The target was a Sel1 repeat protein from Gigaspora, possibly a single domain of it.

Target sequence: MGNAAETCNVGNCYYYGIGVERDLCKAFAYYQKPAEMGDAAGTCNVGFCYNYGVGVETNMRKAHMYYQKAAKMGDIFALVGYCYENKIGVKKNGRKAFEYYQKSADIGEVQGTNNAGRCYENGIGVERDIHIYKAFEYYKKSAGMGYAMGVYNVGYYYHYGNGVKKNERKAFKYYKQSAEMGYADGMYCVGEFYQKGLTVEKNIEVI

Starting binder sequence: MLNIEFVRKQLDKLNEQVKKEFPDEEEAEEIFEEYMIEFLVAYKELPEDMPEEEKEKKMQKLFNKYIKEVKESR

The predicted pose of the binder on its target:
């Protein structure tokens, strides 16, 4: 397969001008190689290039085609991670589970992003001691992508001050959002806040 | 839609077949990991209402083709 990740990193250097003079045609060429080898990140980068005219003429049909191909691979990586975490067809392997969840997250797939955060929280394939701030970062990312469990997790972290300053107003906001998305744990937490009188109406937003 | 029970059954079965074809444990693990990705790609594209027996047949056919190609690349 060659080192597709390294090739994409070189493309990024030319795109941003990091350590080299910025050159969008070279950026595209370095993304195209891993895409031709079936690498999902490279495929996504080629889609980006056609979408924004990076080193090539814009072509929205090709952009959409490459983005769809990459999205399918992001789903597959999340499933592979799940297989390693849950011993499906393979020996259980937390390191490989995290590696594949991370690959999925790097493409912007929501379940892999949330599961990478869960790996940090529970020490699955990663050092647990860096855990809480990294988990919160990933949960915020998955929440921003519209993943209801991620939204709930952000609320939970604000509720108890995990990796962030405790903020019951923000906790309620996120719990309510997750509840509106149909997530049962969010619904329960919203109910607890109403029962205790801990609603947004009692507190003016601070942060 | 993913049927976890079906996926587990098929991947366990195919992993055992890879181990029989490639006795070196490390080599077999690398070969199977690459195939597992191809399996999941192909499986997700199968019609949801296809009978499981037919899905098994298509997945076995894909596996046989893959193993043949791996052996020929040596």
């Amino acid at each position: 397969m060659g080192n597709a990740a390294e090739t994409c990193n070189v493309g990024n250097c030319y795109y941003y001008g990091i350590g080299v003079e910025r050159d969008l045609c070279k950026a595209f060429a370095y993304y195209q190689k891993p895409a031709e080898m079936g690498d999902a990140a490279g495929t996504c980068n080629v889609g980006f290039c056609y979408n924004y005219g990076v080193g090539v003429e814009t072509n929205m049909r090709k952009a959409h085609m490459y983005y769809q191909k990459a999205a399918k691979m992001g789903d597959i990586f999340a499933l592979v991670g799940y297989c390693y975490e849950n011993k499906i067809g393979v020996k259980k392997n937390g390191r490989k589970a995290f590696e594949y969840y991370q690959k999925s997250a790097d493409i912007g797939e929501v379940q892999g992003t949330n599961n990478a955060g869960r790996c940090y929280e529970n020490g699955i394939g990663v050092e647990r001691d860096i855990h809480i701030y990294k988990a919160f970062e990933y949960y915020k990312k998955s929440a921003g992508m519209g993943y209801a469990m991620g939204v709930y997790n952000v609320g939970y972290y604000y509720h108890y001050g995990n990796g962030v300053k405790k903020n019951e107003r923000k906790a309620f906001k996120y719990y309510k959002q997750s509840a509106e998305m149909g997530y049962a744990d969010g619904m329960y937490c919203v109910g607890e806040f109403y029962q205790k009188g801990l609603t947004v109406e009692k507190n003016i937003e601070v942060i | 839609m993913l049927n976890i029970e079906f996926v587990r059954k098929q991947l366990d079965k195919l992993n055992e077949q890879v181990k029989k074809e490639f006795p070196d444990e490390e080599e077999a693990e690398e070969i199977f990991e690459e195939y597992m990705i191809e399996f999941l790609v192909a499986y997700k594209e199968l019609p949801e209402d296809m009978p499981e027996e037919e899905k098994e047949k298509k997945m076995q056919k894909l596996f046989n083709k893959y193993i043949k190609e791996v052996k020929e690349s040596r």

All structures and binding outcomes described here were computed, and none rests on an experimental measurement.

## Mutant 1: Y35F+E38K

Y35F+E38K left predicted binding unchanged from the starting design. The edits removed a hydroxyl and reversed a charge in the binder's second helix. Neither design could be placed reliably on the target, so there were no contacts to compare, and the start remained the current lead.

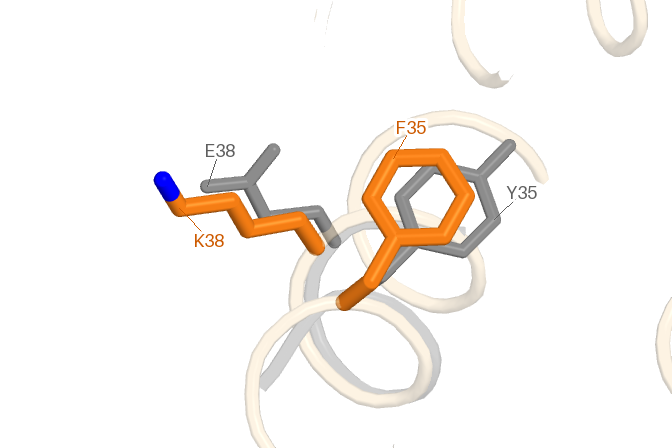
Y35F+E38K, with old side chains gray and new ones orange; target residues, blue in close-ups, are too distant to appear here. Throughout, dashed lines are the polar contacts of just the one model drawn; the text follows the consensus of the predictions, so the two can differ.

## Mutant 2: D12N

D12N made no appreciable difference to predicted binding. Replacing an acid in the first helix with a neutral amide of similar size left the binding geometry unresolved, and the edit was dropped.

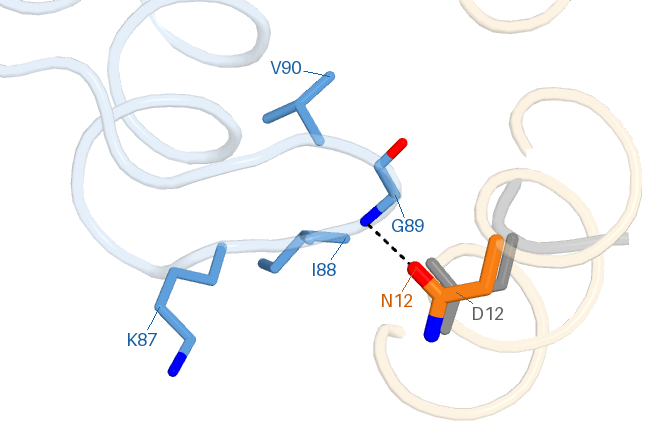
D12N with target residues K87, I88, G89 and V90.

## Mutant 3: I4F

With I4F, predicted affinity stayed level. An aromatic ring replaced a branched side chain near the start of the first helix, but no dependable interface emerged and the binder kept I4.

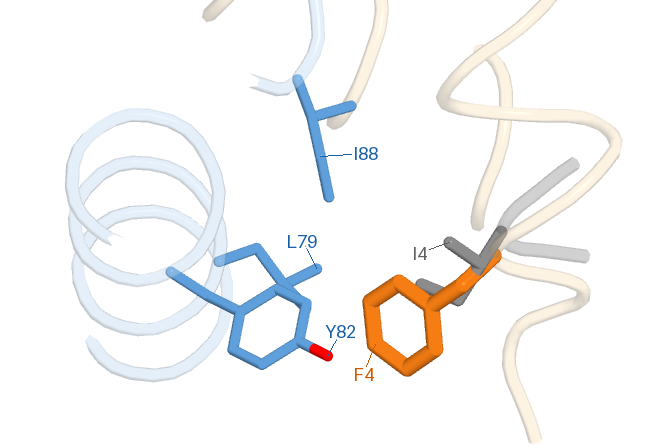
I4F with target residues L79, Y82 and I88.

## Mutant 4: M36V+L40Y

Predicted binding was reduced by M36V+L40Y, and the pair was discarded. It shortened one hydrophobic side chain in the second helix and turned another into a phenol. With the placement still uncertain, contacts could not explain the loss.

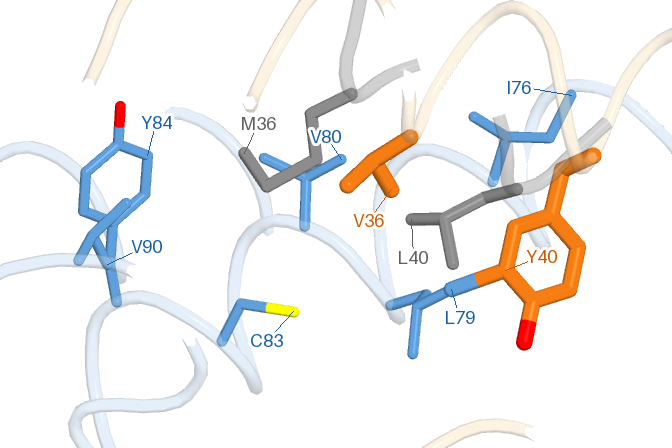
M36V+L40Y with target residues I76, L79, V80, C83, Y84 and V90.

## Mutant 5: R8Q+E33M+K44P

R8Q+E33M+K44P lowered predicted affinity and was not kept. It removed three charges across the first two helices. Proline, lacking a backbone amide hydrogen, may also have disturbed the second helix, but no trustworthy complex was available to locate the fault.

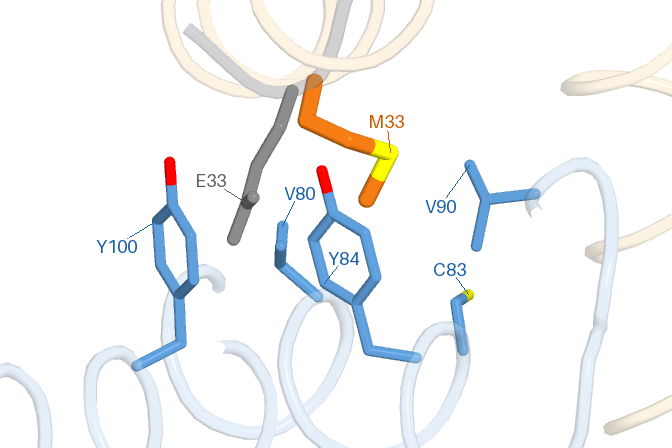
E33M with target V80, C83, Y84, V90 and Y100, the old binder superimposed on the new pose.

## Mutant 6: I4V

After I4V, predicted binding was unchanged. A smaller side chain at this first-helix position did no more to define an interface than the larger phenylalanine had, and the start stayed the current lead.

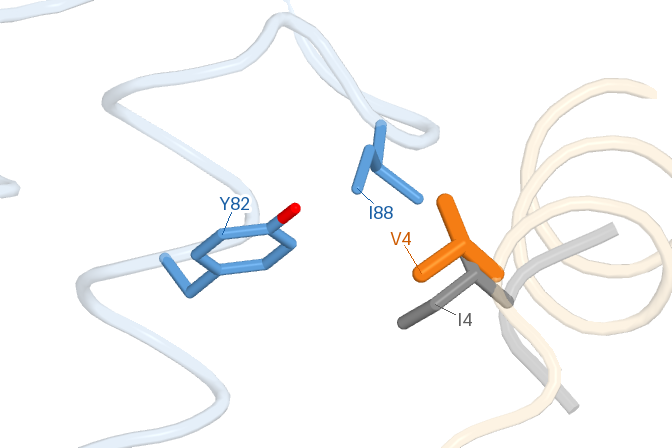
I4V with target residues Y82 and I88.

## Mutant 7: L11S+L40W

Predicted affinity fell with L11S+L40W, which was set aside. Serine may have weakened the packing of the first helix, or tryptophan may have been too bulky on the second. The uncertain geometry allowed no choice between these readings.

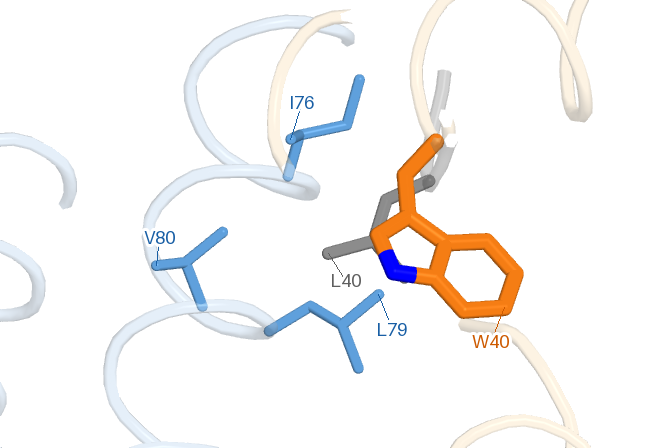
L40W with target residues I76, L79 and V80.

## Mutant 8: L40F+E69S

L40F+E69S improved predicted binding and became the current lead. The binder now took up a defined position, with F40 of its second helix against a hydrophobic patch formed by target I76, L79, V80 and C83. Binder S69, in the third helix, made no persistent contact. A nonpolar ring suited that patch, but removing the glutamate could also have mattered, and the two effects were not separated.

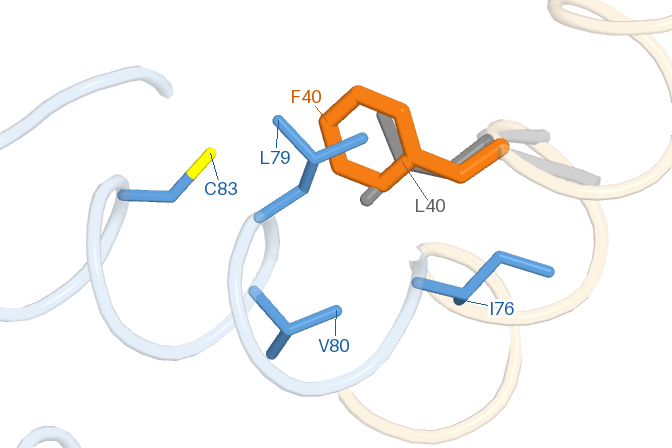
L40F with target residues I76, L79, V80 and C83.

## Mutant 9: F32L

F32L left predicted affinity about where it was and was not adopted. In the second helix, F32 had rested on target V90, whereas leucine only grazed G89 and V90. Binder N15 exchanged its hydrogen bond to the target G89 backbone for simple packing, and binder M36 reached target C83. These small shifts may have offset one another.

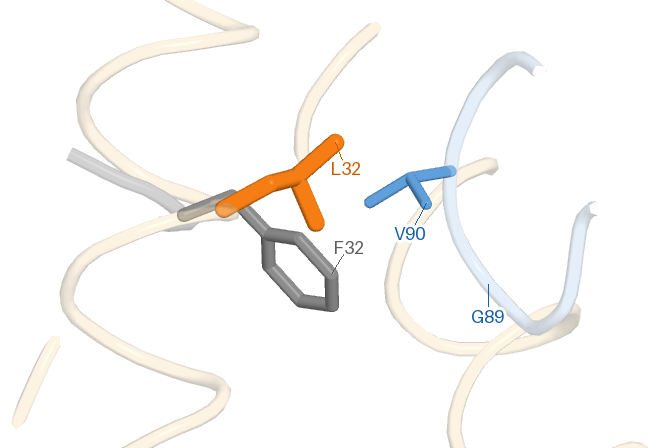
F32L with target residues G89 and V90.

## Mutant 10: L2M+E33F

With L2M+E33F, predicted affinity fell sharply, and the current lead stood. The mutant no longer had a reliable placement. Binder L2, in the N-terminal loop, had merely brushed target L79. E33, in the second helix, had lain against target Y84, K96 and Y100, forming a salt bridge with K96 and a hydrogen bond with Y100. Phenylalanine could supply neither bond, making E33F the likelier cause, though it was not tested alone.

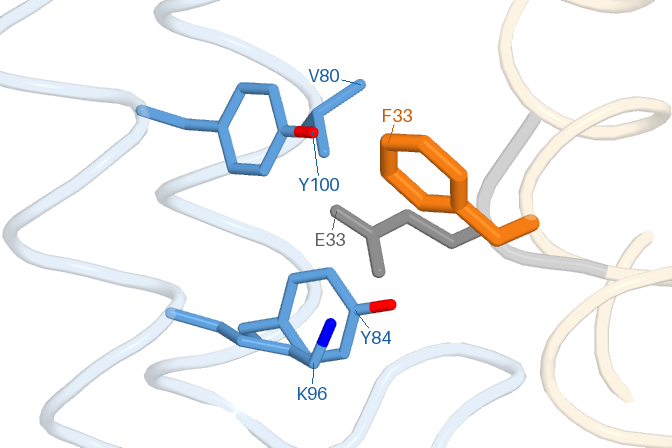
E33F with target residues V80, Y84, K96 and Y100.

## Mutant 11: E38L

Predicted binding improved with E38L, and the edit was carried forward. Neither side chain at this second-helix position held a consistent target contact at this stage, so contacts did not explain the gain. Charge removal alone was a doubtful explanation, since the earlier pair containing E38K had not helped the starting design.

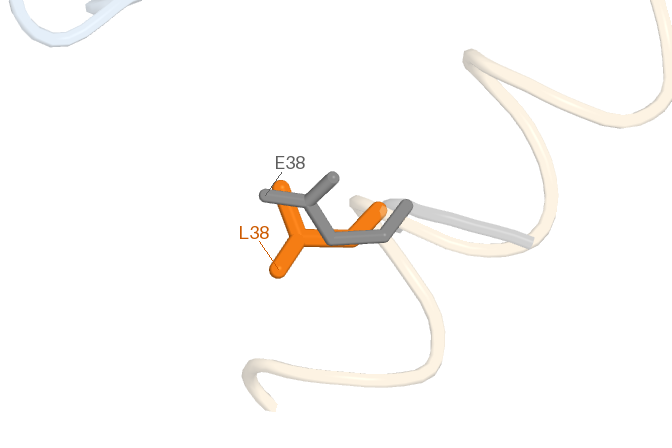
E38L, with no target residue near enough to be drawn.

## Mutant 12: I4W+K65D

I4W+K65D raised predicted affinity, and both edits entered the current lead. Binder I4 had only skimmed target Y82 and I88; the broad indole of W4 packed against both and against L79. Binder L2 also settled onto target L79. Position 65, in the third helix, had no stable contact before or after. The added packing pointed to I4W without isolating it. Another aromatic edit, I4F, had been neutral, perhaps because that binder lacked a defined interface.

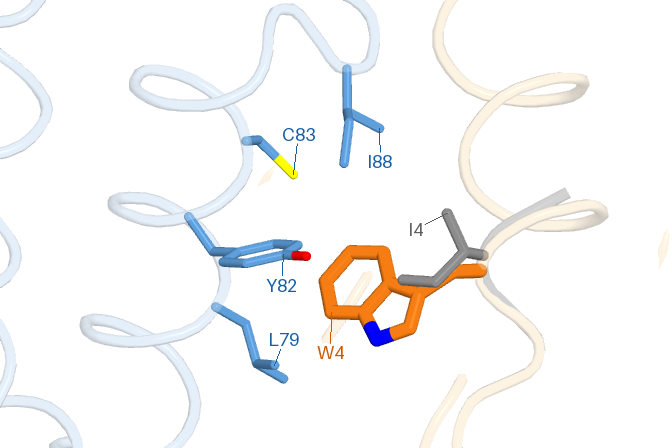
I4W with target residues L79, Y82, C83 and I88.

## Mutant 13: M1K+S73A

Predicted binding was unchanged by M1K+S73A, so the pair was passed over. The edits lay at opposite ends of the binder, in the opening loop and the third helix, and neither the old nor the new residues engaged the target steadily.

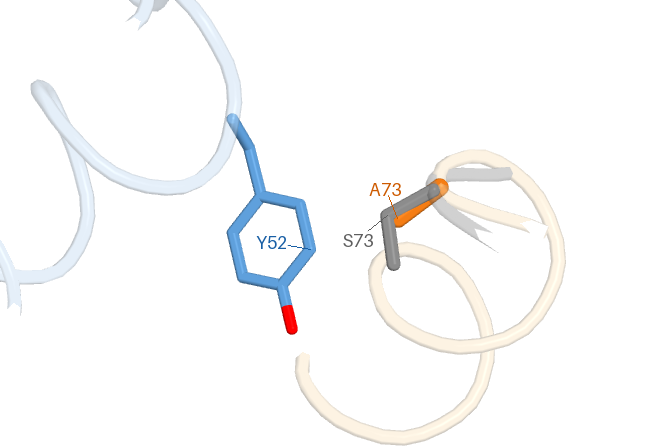
S73A with target Y52, the old binder superimposed on the new pose.

## Mutant 14: L2I+E34V

L2I+E34V had little effect on predicted affinity, and the current lead was retained. Binder I2 covered target L79 as leucine had, while V34 in the second helix met target Y67 where glutamate had lacked a regular partner. Binder R8 gained a hydrogen bond to the target N86 backbone, and binder N15 and F32 gained packing on target G89. The extra contacts brought no evident benefit.

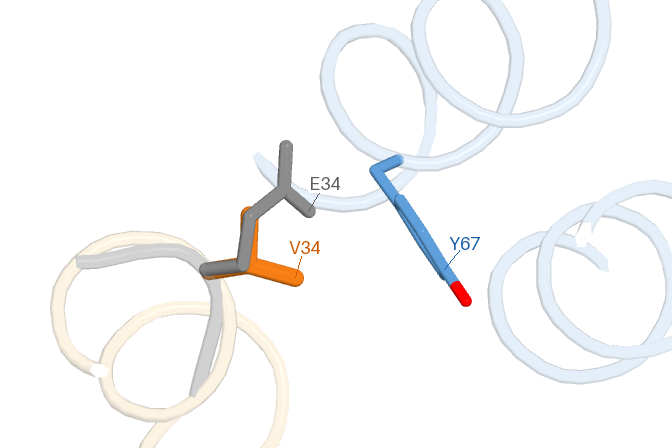
E34V with target Y67, the old binder superimposed on the new pose.

## Mutant 15: E34V+V41Q+S73A

Predicted affinity rose with E34V+V41Q+S73A, which became the current lead. In the second helix, V41 had contacted target I76. Q41 kept that contact, added target A40 and hydrogen-bonded to the backbone of target A70 and M73, which valine's side chain could not do. Binder V34 now met target Q68, and binder A73 met target R61 and H64. Binder I37 also gained packing on target A71 and F77, as did binder L38 on target A70.

Because E34V and S73A had each appeared in a neutral pair, the glutamine was the most plausible source of the gain, although the edits may have acted together.

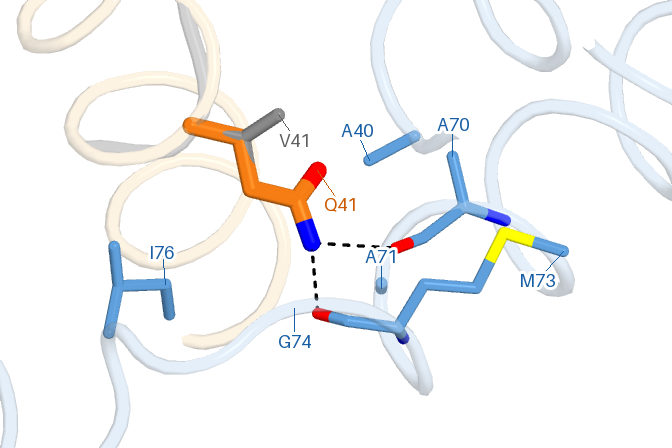
V41Q with target A40, A70, A71, M73, G74 and I76, the old binder superimposed on the new pose.

## Mutant 16: D12Y+E33Y

D12Y+E33Y greatly reduced predicted binding and was rejected. Binder D12 had hydrogen-bonded to the target G89 backbone, and binder E33 had held its bonds to target K96 and Y100. With bulky, neutral tyrosines replacing both acids, the defined binding mode disappeared. Loss of the E33 salt bridge was again a reasonable suspect, but D12Y may have contributed.

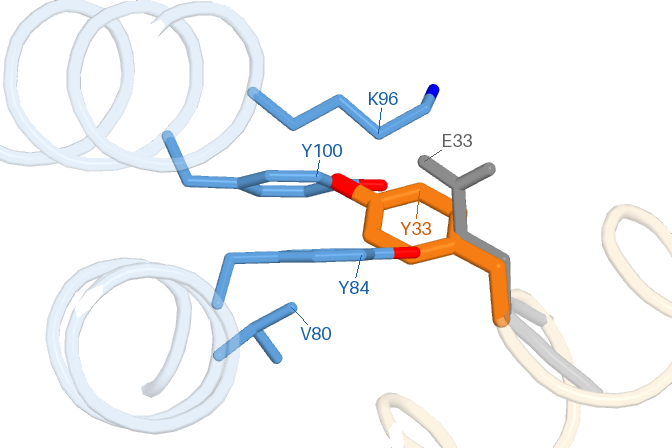
E33Y with target V80, Y84, K96 and Y100, the mutant superimposed on the earlier design's pose.

## Mutant 17: F40L+K58A

After F40L+K58A, predicted binding was essentially unchanged, and neither edit was kept. Binder L40 still touched target L79 and V80 but lost I76 and C83, while position 58 in the third helix remained without a steady partner. Binder W4 and M36 picked up target C83, and binder E33 gained a hydrogen bond to target Y84 while losing its packing on K96. The salt bridge from binder E25 to target K91 was lost, as was the contact of binder I37 with target F77. The ring at position 40 thus appeared dispensable in this more developed interface.

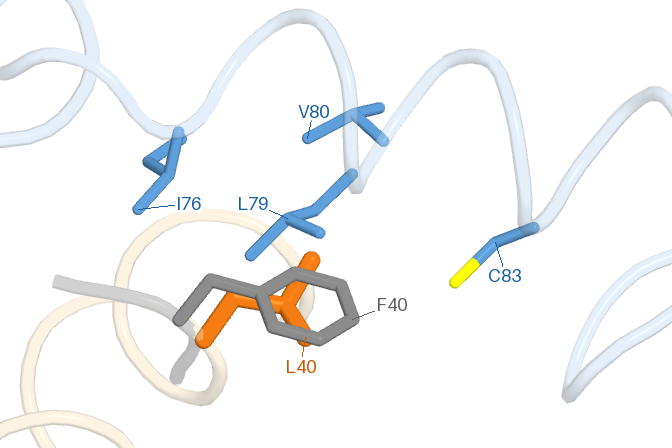
F40L with target residues I76, L79, V80 and C83.

## The final design and the target's preferences

Mutant 15 was the best design overall, carrying I4W+E34V+E38L+L40F+V41Q+K65D+E69S+S73A. Its predicted binding was greatly improved over the start, although the modelled interface was only moderately certain.

Final binder sequence: MLNWEFVRKQLDKLNEQVKKEFPDEEEAEEIFEVYMILFFQAYKELPEDMPEEEKEKKMQKLFNDYIKSVKEAR

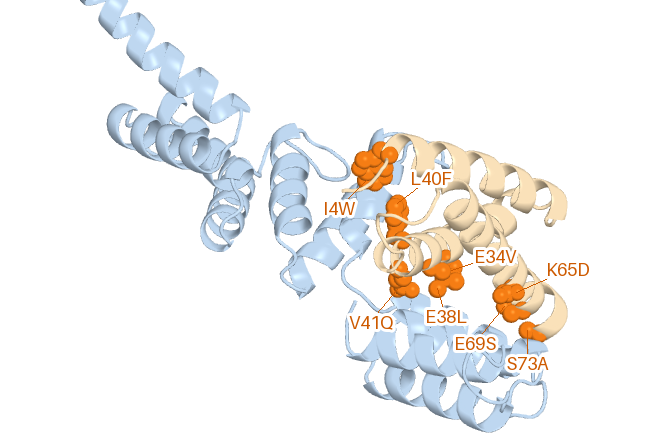
The final complex, with the target pale blue, the binder pale orange and side chains that differ from the start as orange spheres.

Several residues that had no steady partner when introduced had acquired one in this complex. Binder L38 lay against target Y67, A70 and A71, binder D65 hydrogen-bonded to target N51 and Y52, and binder S69 rested on target A63, H64 and Y67.

The predictions favored nonpolar cover for the target surface running from I76 to V90. On the binder, this meant a large aromatic at position 4, phenylalanine or leucine at 32 and 40, and support from M36 and I37. Leucine was preferred to glutamate at 38, the only gain traced to a single edit. Around this surface, the favored design offered matched polar groups: an acid at 33 for target K96 and Y100, glutamine at 41 for the target A70 and M73 backbone, and hydrogen-bonding side chains at 8, 12 and 15 for the target K87 to G89 loop.

The predictions argued most strongly against replacing binder E33 with a hydrophobic or aromatic residue, since every such mutant lost ground, though each carried other edits. With the same caveat, they disfavored tyrosine or tryptophan at 40 and proline at 44, where the binder's lysine ultimately paired with target D75.